Side-chain preferences of a minibinder for an SRPBCC domain protein

A loop phenylalanine, the first of an adjacent pair, is the most distinctive residue of this site, with several binder side chains gathered around its ring. It belongs to the target, an SRPBCC domain-containing protein from Alphaproteobacteria. All structures and binding outcomes described here are computed predictions, not measurements.

Target sequence: MMTELRRRAEAKQMIPNAAVEASRSIIIGVSVDVVWRLLTDVSKWPRWYGYLKGARLDGKFASGTALTYGGFFKHRLRIAIIEPGKLVMLYGTMAGYTGITRWDIRNLAKGKTEVTFNESSDGPLIGFLYGNASLGRHLEWWLLAVKVEAERLAR

Starting binder sequence: MTKKGAEILKKVAALLMDGASAEEVLEYIKEAIEELDPDDPLDRKAIELLRKIFFYLDYVGDGDDDNEEDEEILLNRLAEIAALLKESEKEDN

The target's Phe72 and Phe73 meet the 93-residue binder's Leu16, Met17, Ala22, Leu57 and Leu74, while its helical Phe128, Leu129 and Tyr130 lie against binder helices 1 and 4. Each candidate is built on and compared with the incumbent, the best design so far. Changed residues always belong to the binder, and the partners they touch to the target.

The first candidate combines Asp65Glu and Ala79Lys. Asp65, in a loop, forms a salt bridge with Lys74, and Ala79 on helix 4 grazes Leu125. Predicted affinity increases, and both changes are kept. Glu65 gives up the salt bridge and only brushes Gly54 and Lys74, while Lys79 packs against Leu125. Lysine's long aliphatic stem may supply the gain, although neither change is tested alone.

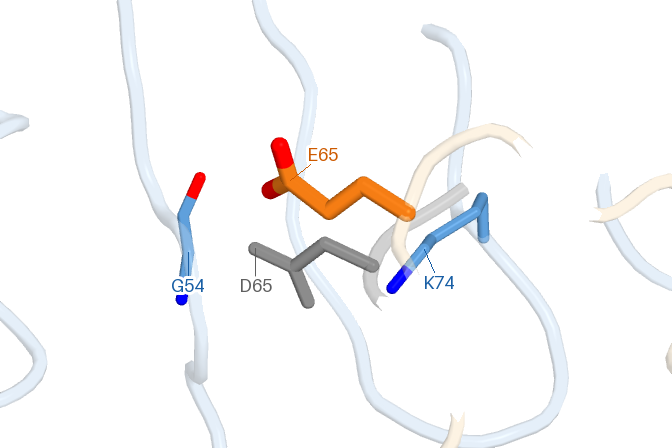
Asp65Glu beside target Gly54 and Lys74, with the old side chain gray, the new one orange and target residues blue. Each close-up shows one of several predicted models, with close polar atoms joined by dashes; the text counts only contacts that most of the models share.

Lys10Val and Leu57Phe follow. Lys10 on helix 1 skims Phe128 and Leu129, and Leu57 on helix 3 rests on Phe72. The calculation strongly disfavors the pair. Phe57 still meets Phe72, but binder Leu16 and Ala22 lose that ring, and binder Glu24 loses its hydrogen bond to Tyr51. Despite new contacts elsewhere, the larger side chain may disrupt the packing around Phe72.

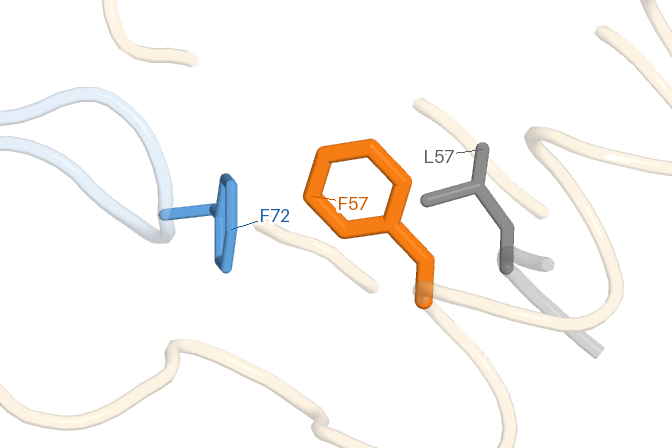
Leu57Phe with target Phe72.

Ala13Leu and Glu65Ala alter a helix 1 residue lightly touching Leu129 and the loop residue near Gly54 and Lys74. Predicted affinity falls sharply, and no reliable pose emerges. Leucine may not fit where alanine sat, but the lost charge could also matter.

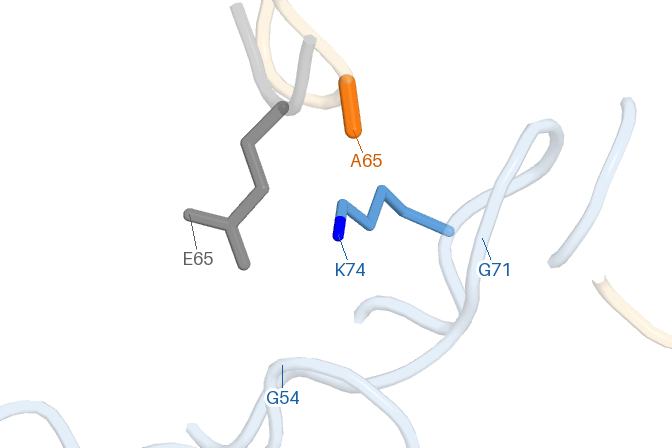
Glu65Ala with target Gly54, Gly71 and Lys74.

The next candidate carries Lys11Glu, Met17Trp and Gly63Pro. Met17 on helix 1 lies against Tyr97 and Tyr130, whereas Lys11 and the loop residue Gly63 have no steady partner. The modelled interaction gets stronger, making this the incumbent. Trp17 retains both tyrosines and adds Phe73, Leu125, Ile126 and Leu129, so its broad indole appears to bridge the two hydrophobic patches. Glu11 forms a salt bridge with Arg137, and Pro63 settles against Gly71 and Phe72, perhaps also stiffening its loop. Any of the three could contribute.

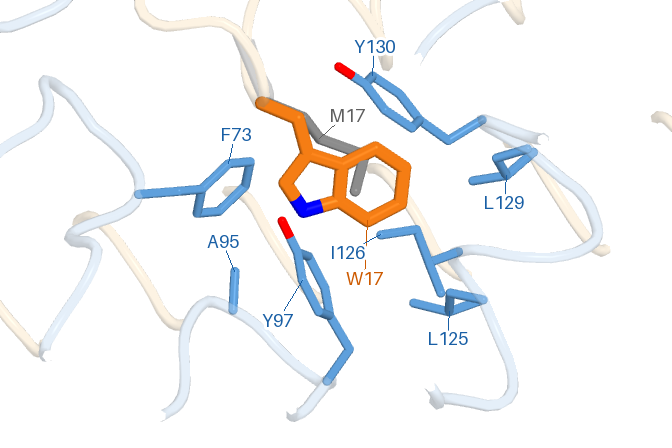
Met17Trp among target Phe73, Ala95, Tyr97, Leu125, Ile126, Leu129 and Tyr130.

Lys10Phe is paired with Glu71Tyr. Lys10 has only glancing contacts, while Glu71 on helix 4 packs against Phe73, hydrogen-bonds to the Lys74 backbone and forms a salt bridge with Arg76. This candidate is predicted to bind far more weakly and cannot be placed with confidence. Tyrosine is bulkier and lacks the charge that complements Arg76, a plausible cause.

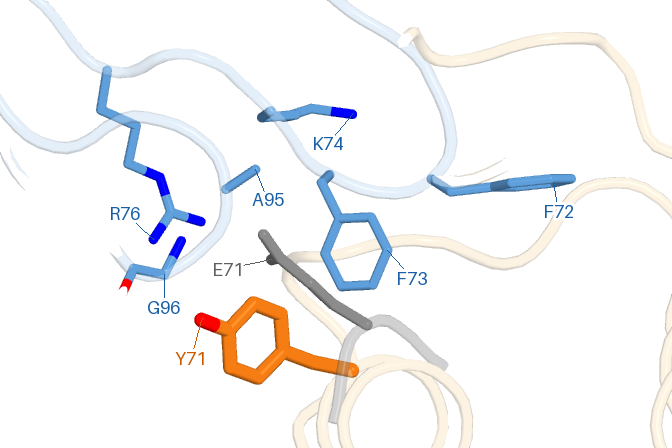
Glu71Tyr near target Phe72, Phe73, Lys74, Arg76, Ala95 and Gly96.

Glu71Leu replaces the same glutamate, together with Lys79Arg at the edge of Leu125. Predicted affinity decreases steeply, again without a dependable pose. Leucine can offer neither the hydrogen bond nor the salt bridge, which seems a likelier cause than exchanging one long cation for another.

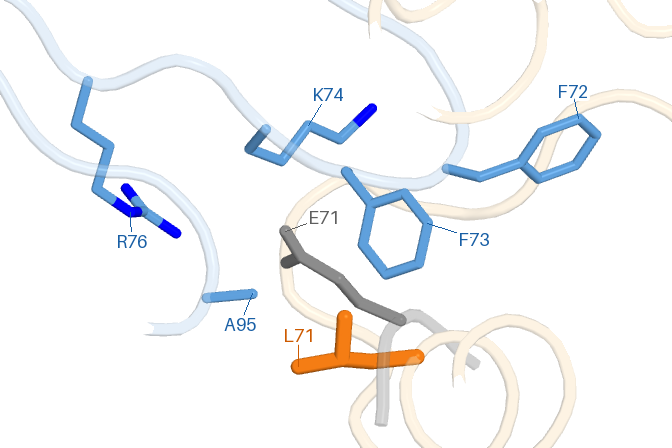
Glu71Leu near target Phe72, Phe73, Lys74, Arg76 and Ala95.

Leu16Trp, Ser21Glu and Ala22Tyr cluster around the end of helix 1 and the start of helix 2. Leu16 contacts Phe72 and Phe73, Ser21 brushes Lys53, and Ala22 contacts Phe72. The modelled interaction gets much weaker, and its geometry is uncertain. Two added aromatic side chains may leave too little room for the target's own rings.

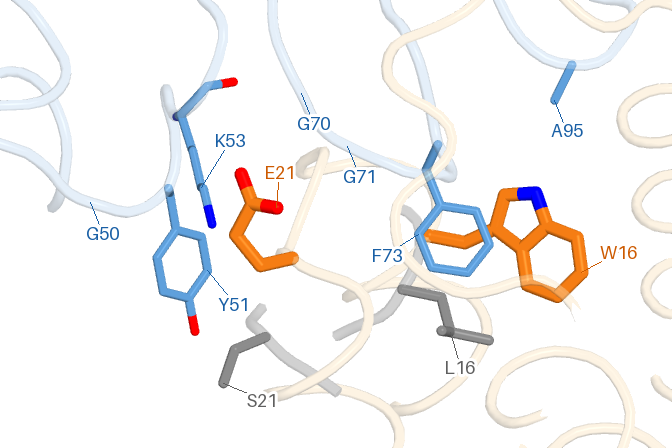
Leu16Trp and Ser21Glu with target Gly50, Tyr51, Lys53, Gly71 and Phe73.

Glu11Met, Ala20Ser and Leu85Glu replace, respectively, the partner of Arg137, a loop residue against Tyr51 and a helix 4 residue against Phe128. A large fall in predicted affinity results. Met11 finds no steady partner, and Ser20 and Glu85 make only marginal contact. The likely cost is a lost charge pair combined with polar groups facing aromatic rings.

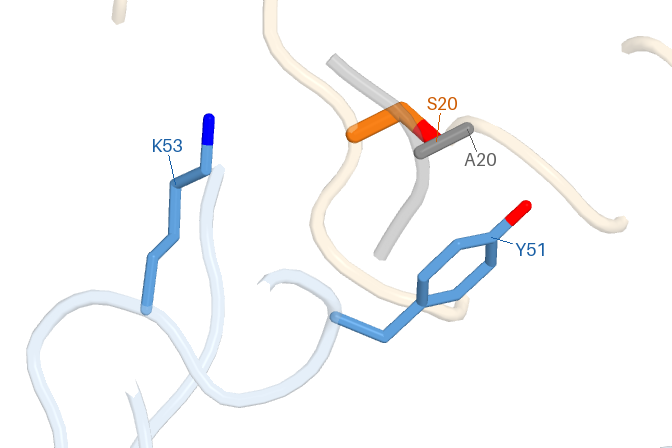
Ala20Ser beside target Tyr51 and Lys53.

Glu71Gln and Glu89Gln neutralize two acids on helix 4, the first paired with Arg76 and the second lying on Phe128. Predicted affinity decreases. Gln71 keeps the Phe73 contact and the backbone hydrogen bond but loses the salt bridge, while Gln89 still meets Phe128. Since the shapes hardly differ, the result suggests that charge matters, most evidently opposite Arg76.

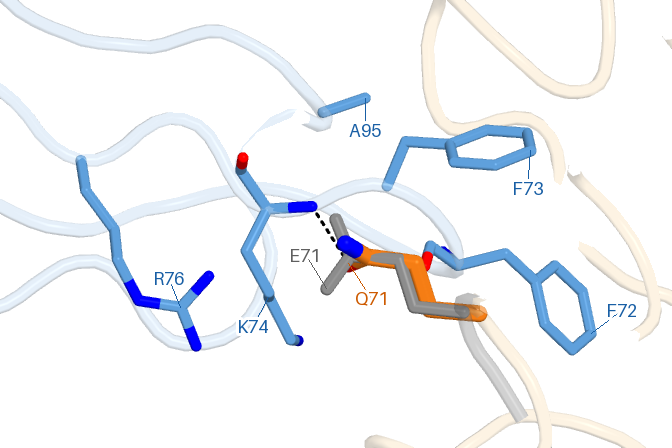
Glu71Gln near target Phe72, Phe73, Lys74, Arg76 and Ala95.

Pro63Val and Ala82Ile come next. Pro63 touches Gly71 and Phe72, and Ala82 on helix 4 sits against Phe128 and Leu129. The combination is heavily disfavored by the calculation and yields no trustworthy pose. Isoleucine may be too large for this close approach, and valine gives up proline's restraint on the loop.

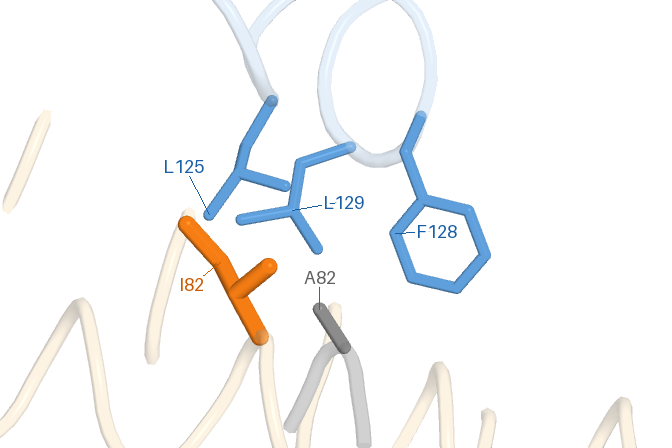
Ala82Ile with target Leu125, Phe128 and Leu129.

Leu57Val shortens a side chain resting on Phe72, and Asp70Val replaces a helix 4 acid with no steady contact. Predicted affinity rises, and the incumbent takes both changes. Val57 still packs against Phe72, which Val70 just reaches. Binder Trp17 gains a hydrogen bond to the Ala95 backbone, and binder Asn67 engages the Gly71 backbone and Lys74. Less bulk at 57 may let the target loop seat better, consistent with the earlier phenylalanine result, though removing the acid could also help.

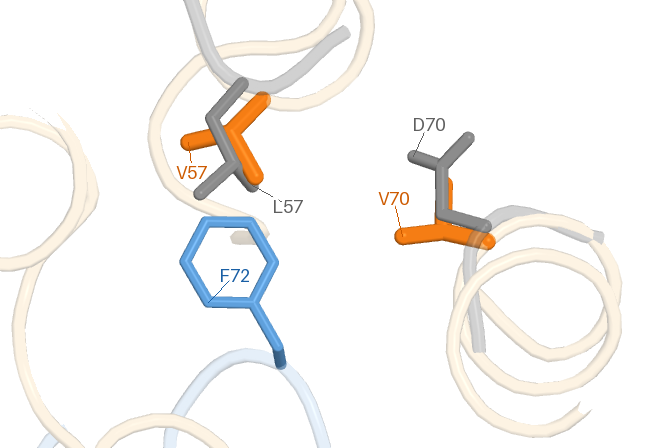
Leu57Val and Asp70Val around target Phe72.

Ala13Met, Trp17Val and Lys79Leu act on the residue against Leu129, the bridging tryptophan and the residue against Leu125. Predicted affinity falls a long way. Met13 reaches Phe128 as well, and Leu79 keeps Leu125. Val17 touches Phe73, Met94, Leu129 and Tyr130 but loses Tyr97, Leu125, Ile126 and the Ala95 hydrogen bond, suggesting that it is too small for the space.

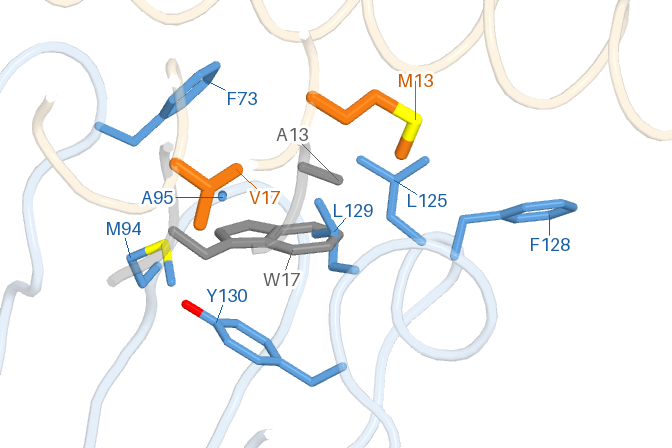
Trp17Val and Ala13Met among target Phe73, Met94, Ala95, Leu125, Phe128, Leu129 and Tyr130.

Trp17Gln revisits the tryptophan, alongside Leu74Tyr and Ala82Met. Binder Leu74 lies on Phe72 and Phe73, and Ala82 on Phe128 and Leu129. The modelled interaction gets far weaker, with no well-defined complex. A polar amide in hydrophobic surroundings and extra bulk at two packed positions are all possible causes.

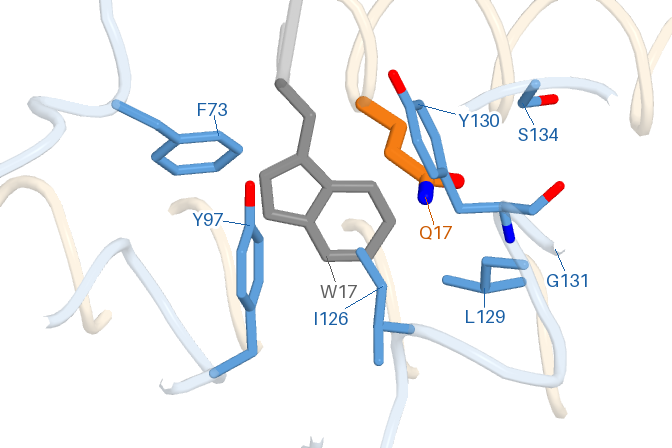
Trp17Gln, laid onto the earlier design's pose, with target Phe73, Tyr97, Ile126, Leu129 and Tyr130.

Ser21Asn and Glu68Phe alter peripheral residues that now graze Phe72 and Arg76, respectively. Predicted affinity is essentially unchanged, and the incumbent stays. Asn21 brushes Lys53 and Phe72, Phe68 packs against Arg76, and binder Asp66 gains a salt bridge to that arginine. Binder Asn67 loses its contacts, so gains and losses may cancel.

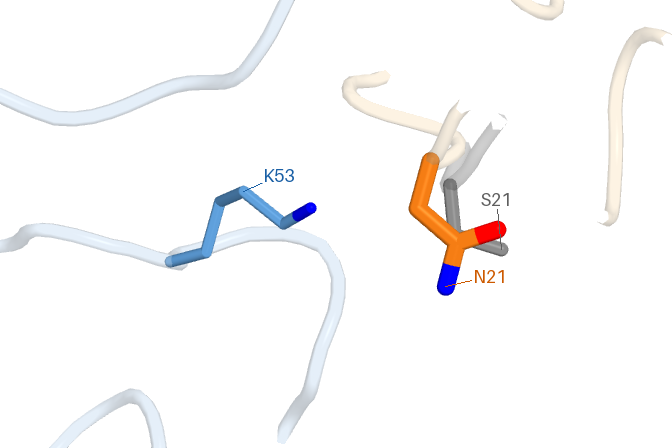
Ser21Asn beside target Lys53.

Val25Trp enlarges a helix 2 residue at the fringe of Phe72, and Glu89Ile replaces the acid lying on Phe128. This candidate is predicted to bind more weakly. Trp25 makes no steady contact, Ile89 keeps Phe128, and Asn67 disengages. Because Asn67 also let go in the previous candidate without penalty, the contacts do not clearly explain the loss.

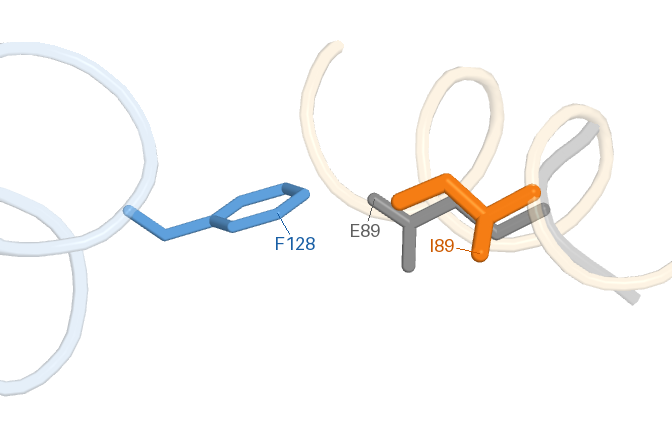
Glu89Ile against target Phe128.

Trp17Arg replaces the indole spanning Phe73 to Tyr130, while Tyr59Met on helix 3 and Asp66Glu in a loop alter residues without steady partners. The calculation disfavors them by a wide margin. Arg17 forms a salt bridge with Glu119 and hydrogen bonds with His75 and Tyr130, Glu66 pairs with Arg76, and Met59 remains unengaged. These polar gains apparently cannot replace the indole's packing, and binder Asp18 also loses its hydrogen bond to His138.

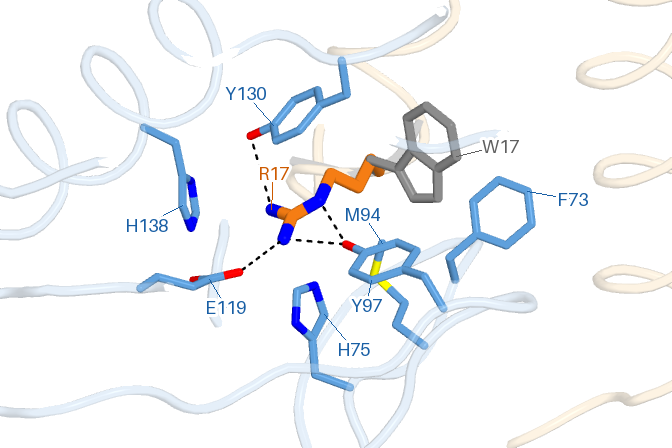
Trp17Arg among target Phe73, His75, Met94, Tyr97, Glu119, Tyr130 and His138.

Lys10Arg and Ala82Ser both face Phe128 and Leu129, which Lys10 skims and Ala82 packs against. The modelled interaction holds about level, so neither is adopted. Arg10 hydrogen-bonds to the Phe128 backbone, and Ser82 preserves alanine's contacts. Serine's small size may explain why it is tolerated, whereas candidates with isoleucine or methionine here fare poorly.

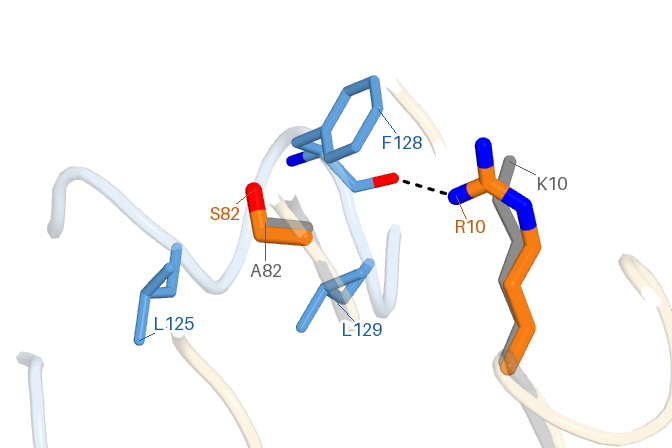
Ala82Ser and Lys10Arg with target Leu125, Phe128 and Leu129.

The best design overall carries Lys11Glu, Met17Trp, Leu57Val, Gly63Pro, Asp65Glu, Asp70Val and Ala79Lys. It has a confidently modelled interface and is predicted to bind far more tightly than the starting binder.

Final binder sequence: MTKKGAEILKEVAALLWDGASAEEVLEYIKEAIEELDPDDPLDRKAIELLRKIFFYVDYVGDPDEDNEEVEEILLNRLKEIAALLKESEKEDN

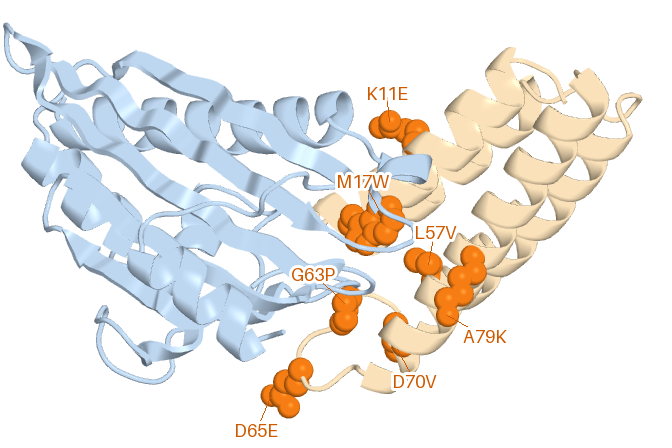
The final complex, with the target pale blue, the binder pale orange and side chains that differ from the start as orange spheres.

Since changes always come in groups, preferences at single positions remain inferences. The predictions favor a large aromatic at binder position 17, where tryptophan links target Phe73 and Tyr97 with Leu125, Ile126, Leu129 and Tyr130. Around the target's Phe72 and Phe73 they favor compact nonpolar residues, namely binder Leu16, Ala22, Val57, Pro63 and Leu74. Opposite target Phe128 and Leu129, binder positions 13 and 82 appear best kept small, with leucine at 85 covering Phe128 and a long side chain at 79 reaching Leu125.

At the polar rim, the predictions favor binder Glu71 facing target Arg76 and the Lys74 backbone, and Glu11 facing Arg137. Binder Asp18, which hydrogen-bonds to Tyr130 and His138, is retained throughout but never tested. The changes to avoid are added bulk around target Phe72 or at binder positions 13 and 82, a small or polar residue at 17, and loss of the acid at 71.